User: What is the target, and where does the nanobody sit on it?

The target sequence is MTINESVENYLETILILSQKSPIVRSIDIATELNFKKSSVSVAMKNLREKEYITMTNEGYIHLTEAGQKIANMVYEKHTFLSGWLENLGVNDKTAAEDACRIEHVISNESFEAIKKYVNKNTRNINL

The starting nanobody is EVQLVESGGGLVQAGGSLRLSCAASGFTVRYVVMTWYRQAPGKEREWVAAIYPTGSTQYADSVKGRFTISRDNSKNTVYLQMNSLKPEDTAVYYCNVVLWLSLSKRSNYWGQGTQVTVSS

Predicted complex (target, then binder):
């Protein structure tokens, strides 16, 4: 299990922003997360050192293959867990918030087990 | 603008095969969960298959072993290969995506559907 929740949150955010715009910068991330620019700047330096992102001279952020892999898994967890909670009767805002709390701490083994159980016991997973 | 366009439906004899396509625009299929649903006349829409960004797949018990979901990222297209078709598979098949516009806001998008009719 990844134990760096901040890393996963940033990578997921970069993924989401990349779907709507070819250009992602630190300011776009700060705006999305409502974080201070200085905090995001420090986080981007850390992600770059870990080789999860690259940054052009213009400050354009791109996920590496390694960063993309992490972002994809967290995005899957977010989508599945939120949809499952909604199917259980949780409103959409609460479901998204709680999915966000769970997705960073749940092991891949447990997540896969939950997916198998839910698929077996319901016809309709709202993903 | 997000669009999903299904194609490949038609009339087929029981035991036959069809391949459905879902061409996507306005987002990248590689990064999202893509899902096929179906709806038979007078029945509720039911989940059929999903493909995740990781490449993992899931299937409804009623189609497992007969249907295969896949994607071609270069064409931004998702497929549903349907083998050993049964009359019970007769339905309008819909492609679906959930897009997260932010960590707290999501939208569902649906295609228009493509009719699959399996005769005995």
């Amino acid at each position: 299990m990844t134990i760096n929740e901040s890393v996963e949150n940033y990578l997921e955010t970069i993924l989401i922003l990349s779907q709507k715009s070819p250009i992602v910068r630190s300011i776009d991330i700060a705006t999305e997360l409502n974080f201070k620019k200085s905090s995001v700047s420090v986080a981007m330096k850390n992600l770059r050192e870990k080789e999860y992102i690259t940054m052009t001279n213009e400050g354009y952020i791109h996920l590496t293959e390694a960063g993309q892999k992490i972002a994809n898994m967290v995005y899957e967890k977010h989508t599945f867990l939120s949809g499952w909670l909604e199917n259980l009767g949780v409103n959409d805002k609460t479901a998204a918030e709680d999915a966000c709390r769970i997705e960073h701490v749940i092991s891949n083994e447990s997540f896969e087990a939950i997916k198998k159980y839910v698929n077996k016991n319901t016809r309709n997973i709202n993903l | 603008e997000v669009q999903l366009v299904e194609s490949g439906g038609g009339l087929v004899q029981a035991g036959g095969s069809l391949r459905l396509s879902c061409a996507a625009s306005g987002f990248t299929v590689r990064y999202v969960v893509m899902t096929w649903y179906r709806q038979a006349p007078g029945k509720e829409r039911e989940w059929v298959a999903a493909i995740y960004p990781t490449g993992s797949t899931q299937y409804a018990d009623s189609v497992k072993g007969r249907f295969t979901i896949s994607r071609d990222n270069s064409k931004n297209t998702v497929y549903l290969q349907m083998n050993s078709l049964k009359p019970e598979d007769t339905a309008v098949y819909y492609c679906n995506v959930v897009l997260w516009l932010s960590l707290s806001k999501r939208s569902n998008y649906w295609g228009q559907g493509t009719q699959v009719t399996v005769s005995s």

Model: The target is MntR, a transcriptional regulator from Bacillota. The site spans several helices and the C-terminal tail, which the nanobody meets with its three CDR loops and some framework. All structures and binding outcomes here are computed, and none has been measured. Numbering runs sequentially along each chain, without an antibody scheme. Each design is built on and compared with the baseline, the best so far.

User: What do the nanobody replacements G26L, L103N and N108L do?

Model: In CDR3, L103 rests against target E12 and I16, with a backbone hydrogen bond to H78. G26 only grazes target Q19, and N108 the tail. The design is predicted to weaken binding greatly and is dropped. No reliable pose emerges, so new contacts are unknown. Polar asparagine may cover target I16 poorly, though any of the three could be responsible.

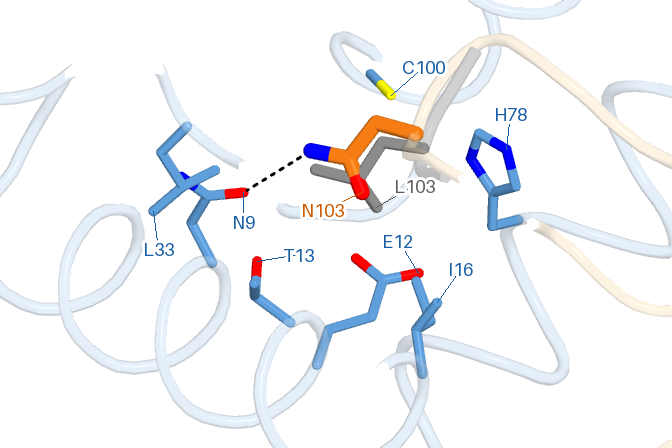
L103N is shown near target E12, I16 and H78, with the old side chain gray, the new one orange and target residues blue. The close-ups each come from a single predicted structure, whose polar contacts are dashed; the description keeps to bonds found in a majority of the models.

User: What about Y31D and S56G?

Model: Y31 in CDR1 lies against target L15 and Q68, its backbone bonding to Q19, while S56 in CDR2 brushes target E76 and K115. The predicted loss is large, with no dependable pose. A short, charged aspartate is plausibly a poor partner for the target's nonpolar L15.

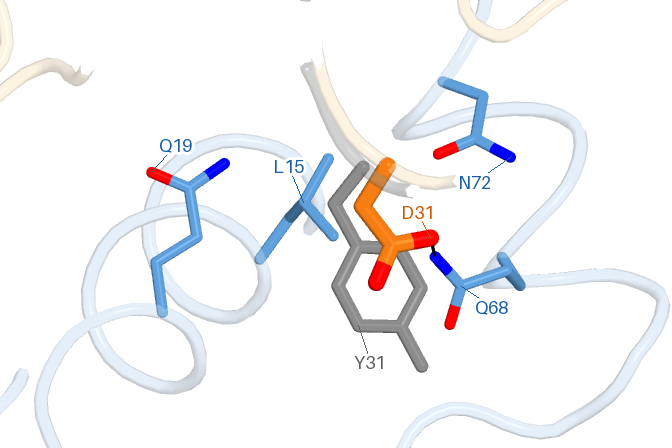
Y31D is shown beside target L15, Q19 and Q68.

User: And L101R with S104P?

Model: Both CDR3 residues make only glancing contact, L101 with target K20 and E32, and S104 with target A96. The modelled interaction gets much weaker, and the pose becomes uncertain. Such faint contacts don't explain this, though proline might distort the loop.

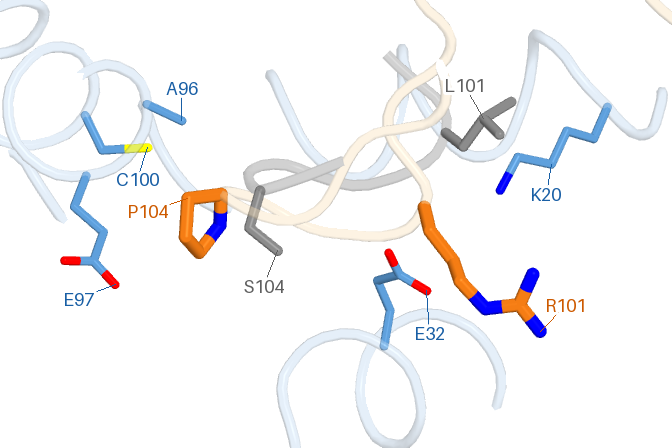
S104P and L101R appear with target K20, E32 and A96.

User: How do Y31R and T54N fare?

Model: Y31 covers target L15 and Q68, and T54 in CDR2 touches target M73 and hydrogen-bonds to E76. The pair is expected to reduce affinity sharply and yields no trustworthy pose. Charge at binder position 31 may again be unwelcome, or asparagine may miss threonine's bond.

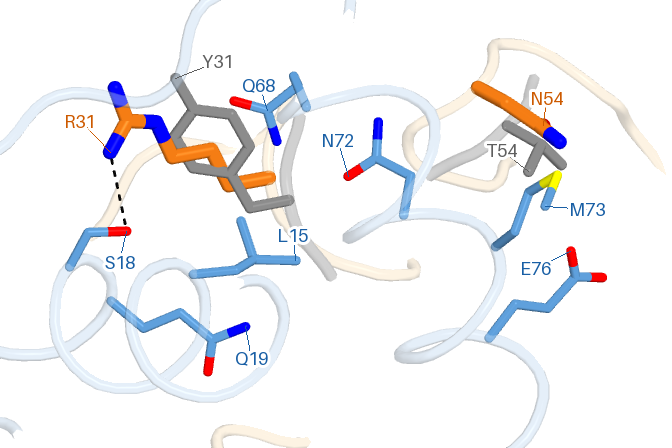
Y31R and T54N are drawn with target L15, Q68, M73 and E76.

User: What happens with Y31L and S104G?

Model: These replace the ring against target L15 and Q68 and the serine skimming target A96. Predicted binding is about unchanged, so the starting design remains the baseline. L31 touches target L15 and S18 and keeps the backbone bond to Q19. Binder S56 gains a bond to target K115, while binder W47 and V98 lose some packing. Position 31 apparently can manage with a nonpolar side chain that has no ring.

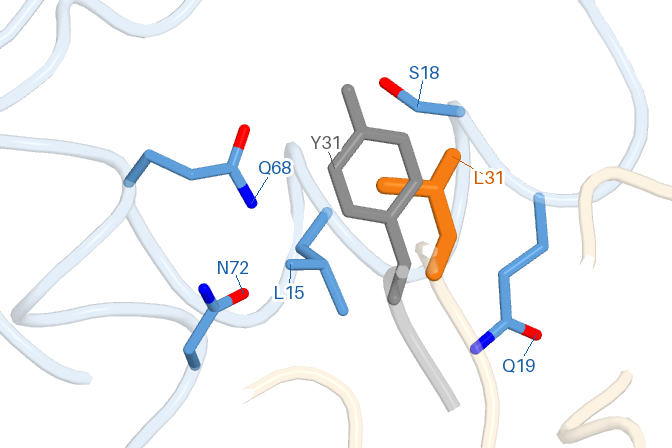
Y31L is shown among target L15, S18 and Q19.

User: What about L99G and R106Y?

Model: In CDR3, L99 hardly reaches target Q19, whereas R106 forms a salt bridge with target E86. A large predicted loss follows, without a reliable pose. Tyrosine cannot supply the bridge's positive charge, and glycine may loosen the loop.

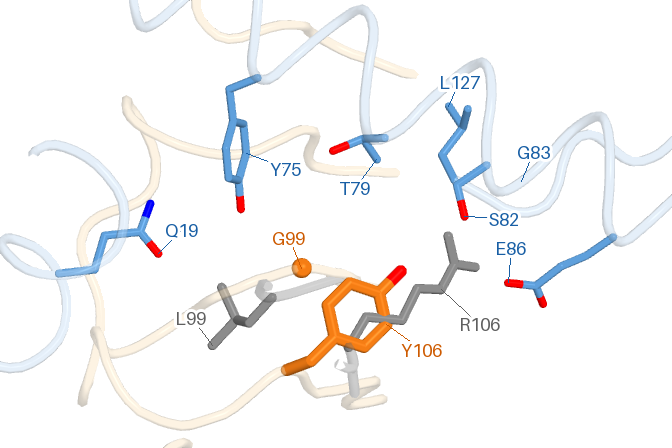
R106Y and L99G are laid onto the earlier design's pose, near target Q19, E86 and L127.

User: And Y31F with P53N?

Model: Y31 meets target L15 and Q68, and P53 in CDR2 leans on target N72 and Y75. This design is predicted to strengthen binding and becomes the baseline. F31 keeps the ring's packing, N53 hydrogen-bonds to both the side chain and backbone of target N72, and binder T54 settles against target E76. Asparagine's amide offers bonds that proline cannot, a likely source of the gain, although neither replacement is isolated.

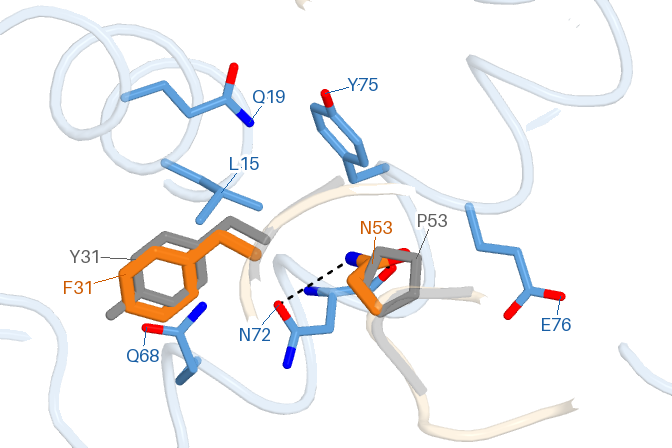
Y31F and P53N appear with target L15, Q68, N72 and Y75.

User: What do F31M and Y52H do?

Model: F31 sits on target L15 and Q68, and Y52 in CDR2 on target E76. Expected affinity falls steeply, and no pose is dependable. Since leucine is tolerated at binder position 31, the smaller, more polar ring at 52 seems the likelier cause.

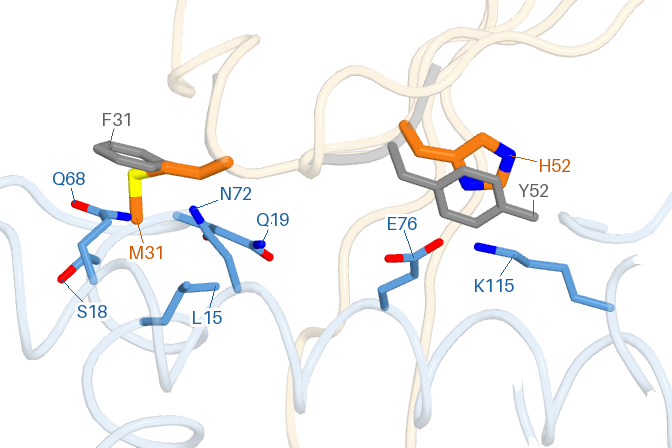
F31M and Y52H are shown with target L15, Q68 and E76.

User: How about N53R and R106L?

Model: N53 bonds to target N72. In this baseline, R106 bridges to target E86 and also contacts N126 and L127 in the tail. The modelled interaction gets far weaker, leaving the pose unresolved. Both replacements remove polar partners, and either could account for it.

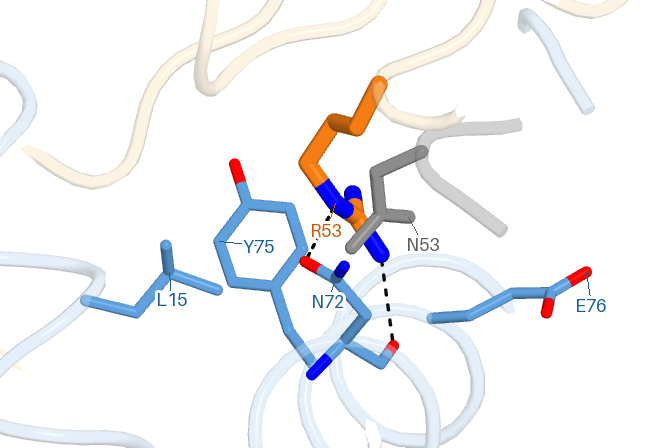
N53R is drawn beside target N72, Y75 and E76.

User: What comes of Q58L and R106K?

Model: Q58 in CDR2 touches target K115 and hydrogen-bonds to N119, while R106 holds target E86 and the tail. The result is a predicted gain, and both replacements enter the baseline. L58 lies against target F80 and N119, and binder Y52 now reaches F80 too. K106 keeps the salt bridge without the tail contacts. Better nonpolar cover of target F80 may outweigh those losses and some packing lost elsewhere.

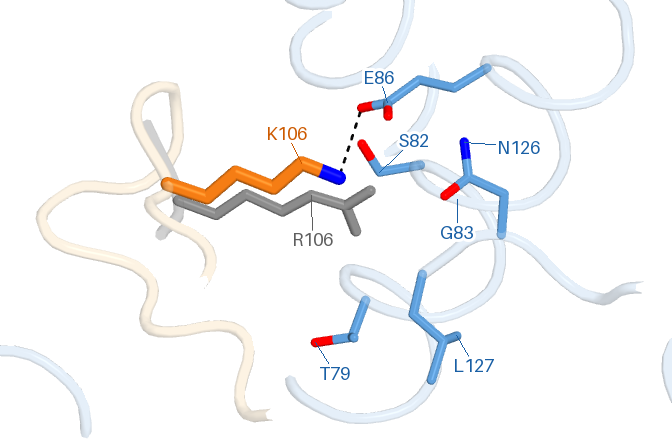
R106K is shown with target E86, N126 and L127.

User: And F31Y with S107E?

Model: F31 now rests on target L15 and Q19, and S107 in CDR3 has no steady partner. Predicted affinity stays about level, so the baseline stands. Y31 meets target L15 and Q68, and E107 finds no lasting contact. Neither the hydroxyl nor the charge appears to add much.

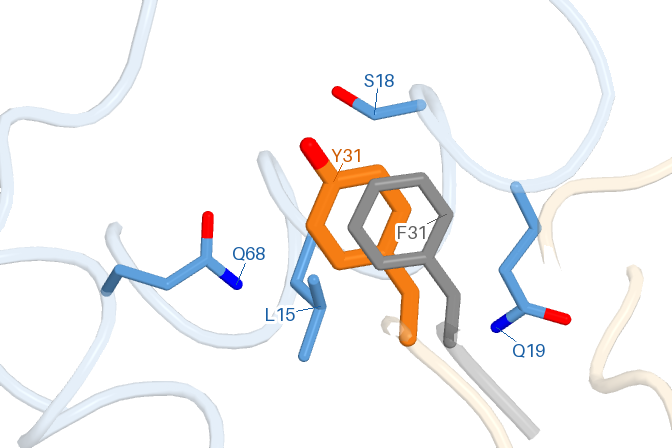
F31Y appears near target L15, Q19 and Q68.

User: What about Y52I and S102R?

Model: Y52 spans target E76 and F80, while S102 in CDR3 grazes target I16 and E32. The design is predicted to weaken binding severely and has no reliable pose. Branched isoleucine may not reproduce the ring's flat surface, or arginine may crowd the loop.

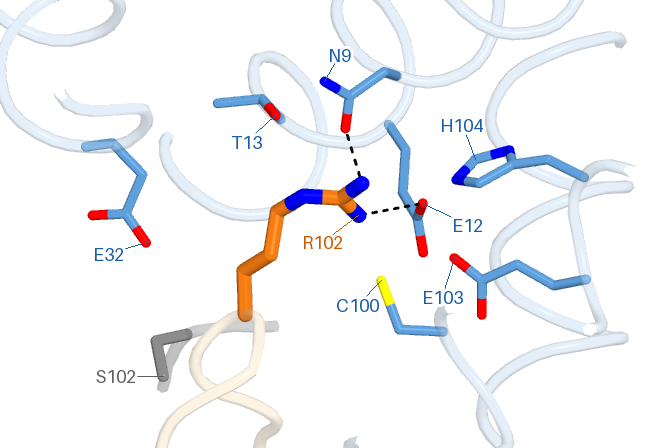
S102R is drawn among target E12, T13 and E32.

User: What if Y52I comes with V98I?

Model: Alongside that same ring, this changes V98 in CDR3, which touches target L127. The predicted loss is again large and the pose uncertain. Two losses sharing Y52I point toward the missing ring, though V98I could also contribute.

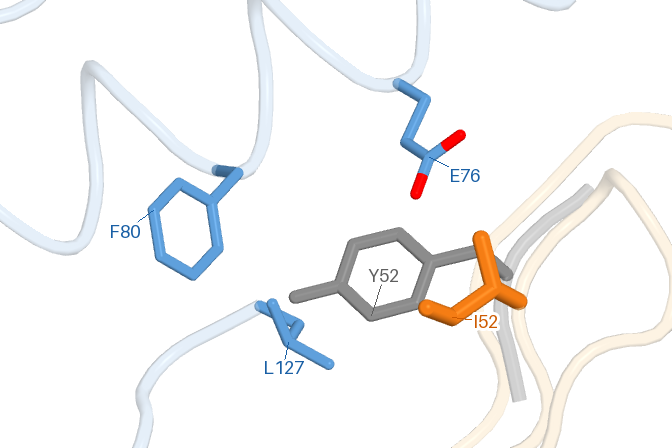
Y52I is shown with target E76, F80 and L127.

User: How do T54K and L58K fare?

Model: T54 touches target N72 and bonds to E76, and L58 covers target F80 and N119. These are expected to reduce affinity greatly. K54 makes a salt bridge with target E76 but sits near the target's like-charged K115. K58 bonds to target N119 and I125 but leaves F80. Despite new contacts with the tail, binder Y52 loses target E76 and F80, and binder V33 loses target T79. The added polar bonds probably cannot repay the repulsion and lost packing.

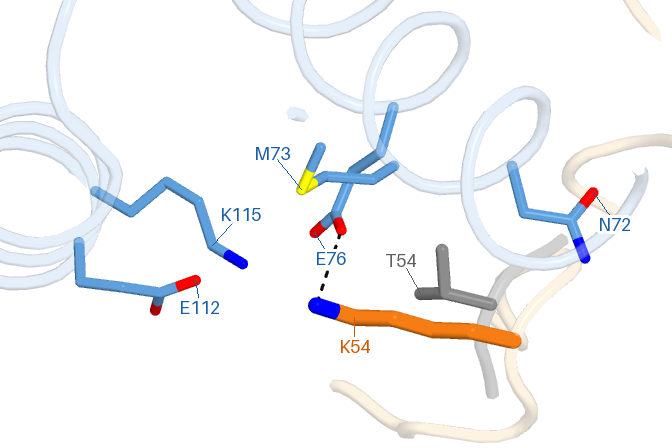
T54K appears beside target N72, E76 and K115.

User: And T35Y, Y52Q and S102L?

Model: T35 in CDR1 touches target L127, Y52 lies across target E76 and F80, and S102 skims target I16 and E32. Modelled binding gets much weaker, with no trustworthy pose. Losing the ring at 52 is again a suspect, and a bulky tyrosine at 35 might crowd the tail.

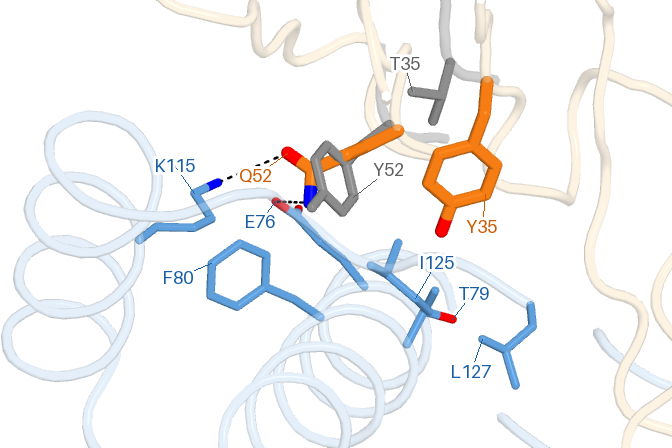
Y52Q and T35Y are drawn with target E76, F80 and L127.

User: What do V32T and Y52F do?

Model: V32 in CDR1 leans on target Q19, and Y52 on target E76 and F80. The pair is expected to enhance affinity and is carried into the baseline. F52 keeps both contacts and adds target L127. T32 only brushes target Q19 and Y75, and binder L101 loses a backbone bond to target K20. A ring without the hydroxyl plausibly suits the nonpolar neighbors of position 52, though V32T's share is unknown.

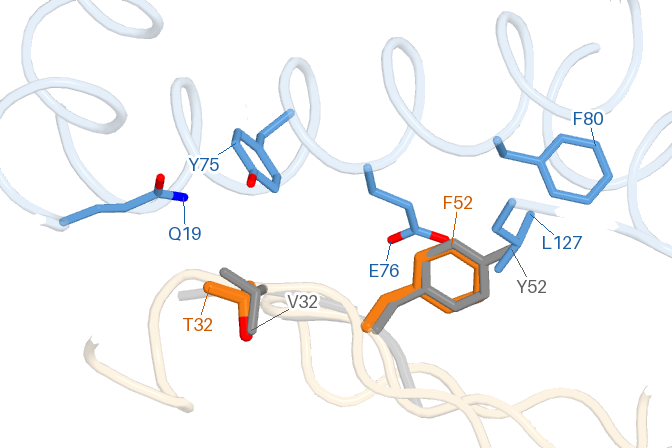
Y52F and V32T are shown with target Q19, E76, F80 and L127.

User: How about F31Y with L101I?

Model: F31 contacts target L15, Q19 and Q68, while L101 lightly touches target I16, K20 and E32. There is little predicted change, and neither replacement is kept. Y31 retains target L15, Q68 and the backbone bond to Q19, and I101 stays peripheral. Both swaps seem to preserve the chemistry that matters.

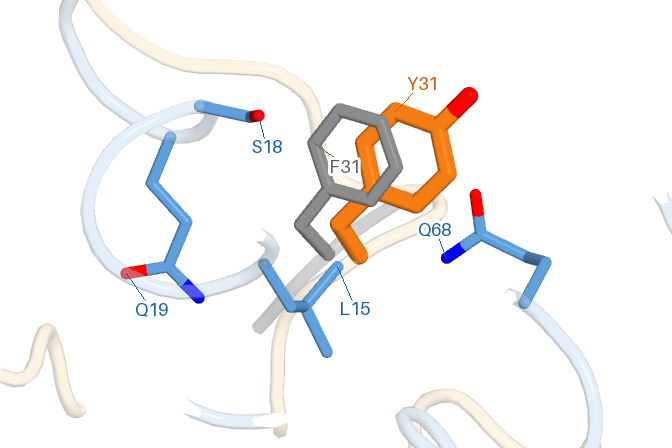
F31Y is drawn among target L15, S18, Q19 and Q68.

User: And L101I, S107E and N108K?

Model: L101 skims target I16, K20 and E32, S107 has no steady contact, and N108 just reaches target L127. The modelled interaction gets stronger, making this the baseline. K108 hydrogen-bonds to target N126 and the backbone of L127, which binder K106 now bonds to as well. I101 and E107 add no contacts, and each has appeared in a design with unchanged predicted binding. N108K is therefore the likeliest contributor, perhaps because a long, positive side chain suits the target's C-terminus.

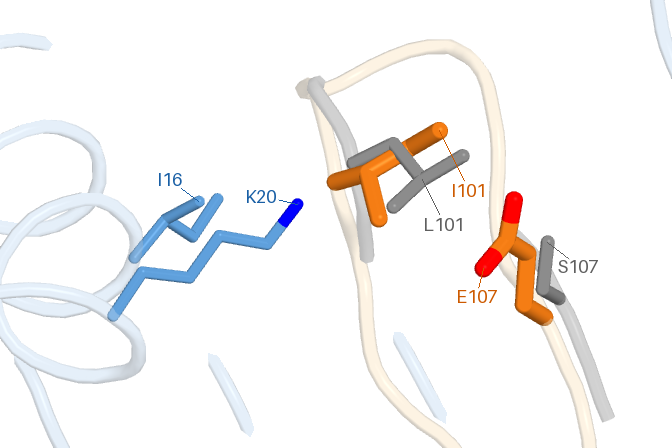
L101I and S107E appear with target I16 and K20.

User: Which design is best overall?

Model: That baseline, which is predicted to bind far more strongly than the start and has a confidently modelled interface. It carries Y31F, V32T, Y52F, P53N, Q58L, L101I, R106K, S107E and N108K.

Its sequence is EVQLVESGGGLVQAGGSLRLSCAASGFTVRFTVMTWYRQAPGKEREWVAAIFNTGSTLYADSVKGRFTISRDNSKNTVYLQMNSLKPEDTAVYYCNVVLWISLSKKEKYWGQGTQVTVSS

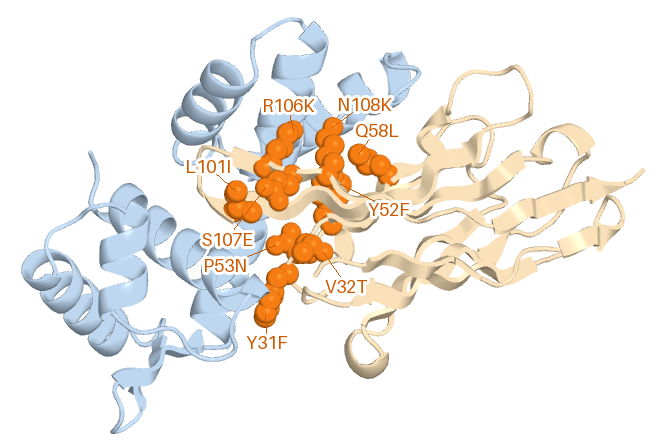
The whole final complex shows the target in pale blue and the binder in pale orange, with side chains that differ from the start as orange spheres.

User: What does this target want from a binder?

Model: The predictions favor nonpolar packing bordered by well-placed polar bonds, though individual preferences are inferred because replacements always come in groups. Binder W100, never varied, lies against target I16, Y75, H78, T79, S82 and A96, with binder L103 covering target E12 and I16. Binder position 31 accepts phenylalanine, tyrosine or leucine against target L15. Around target F80, the favored binder residues are leucine at 58 and a six-membered aromatic ring at 52, preferably phenylalanine.

For polar contacts, the predictions favor binder asparagine at 53 for target N72, threonine at 54 for target E76, a positive side chain at 106 for target E86, and lysine at 108 for the tail. They disfavor designs that put charge at 31, lysines at 54 and 58 together, histidine, isoleucine or glutamine at 52, or an uncharged residue at 106. Even lightly contacting CDR3 positions deserve care, since arginine at 101 with proline at 104 brings a large predicted loss.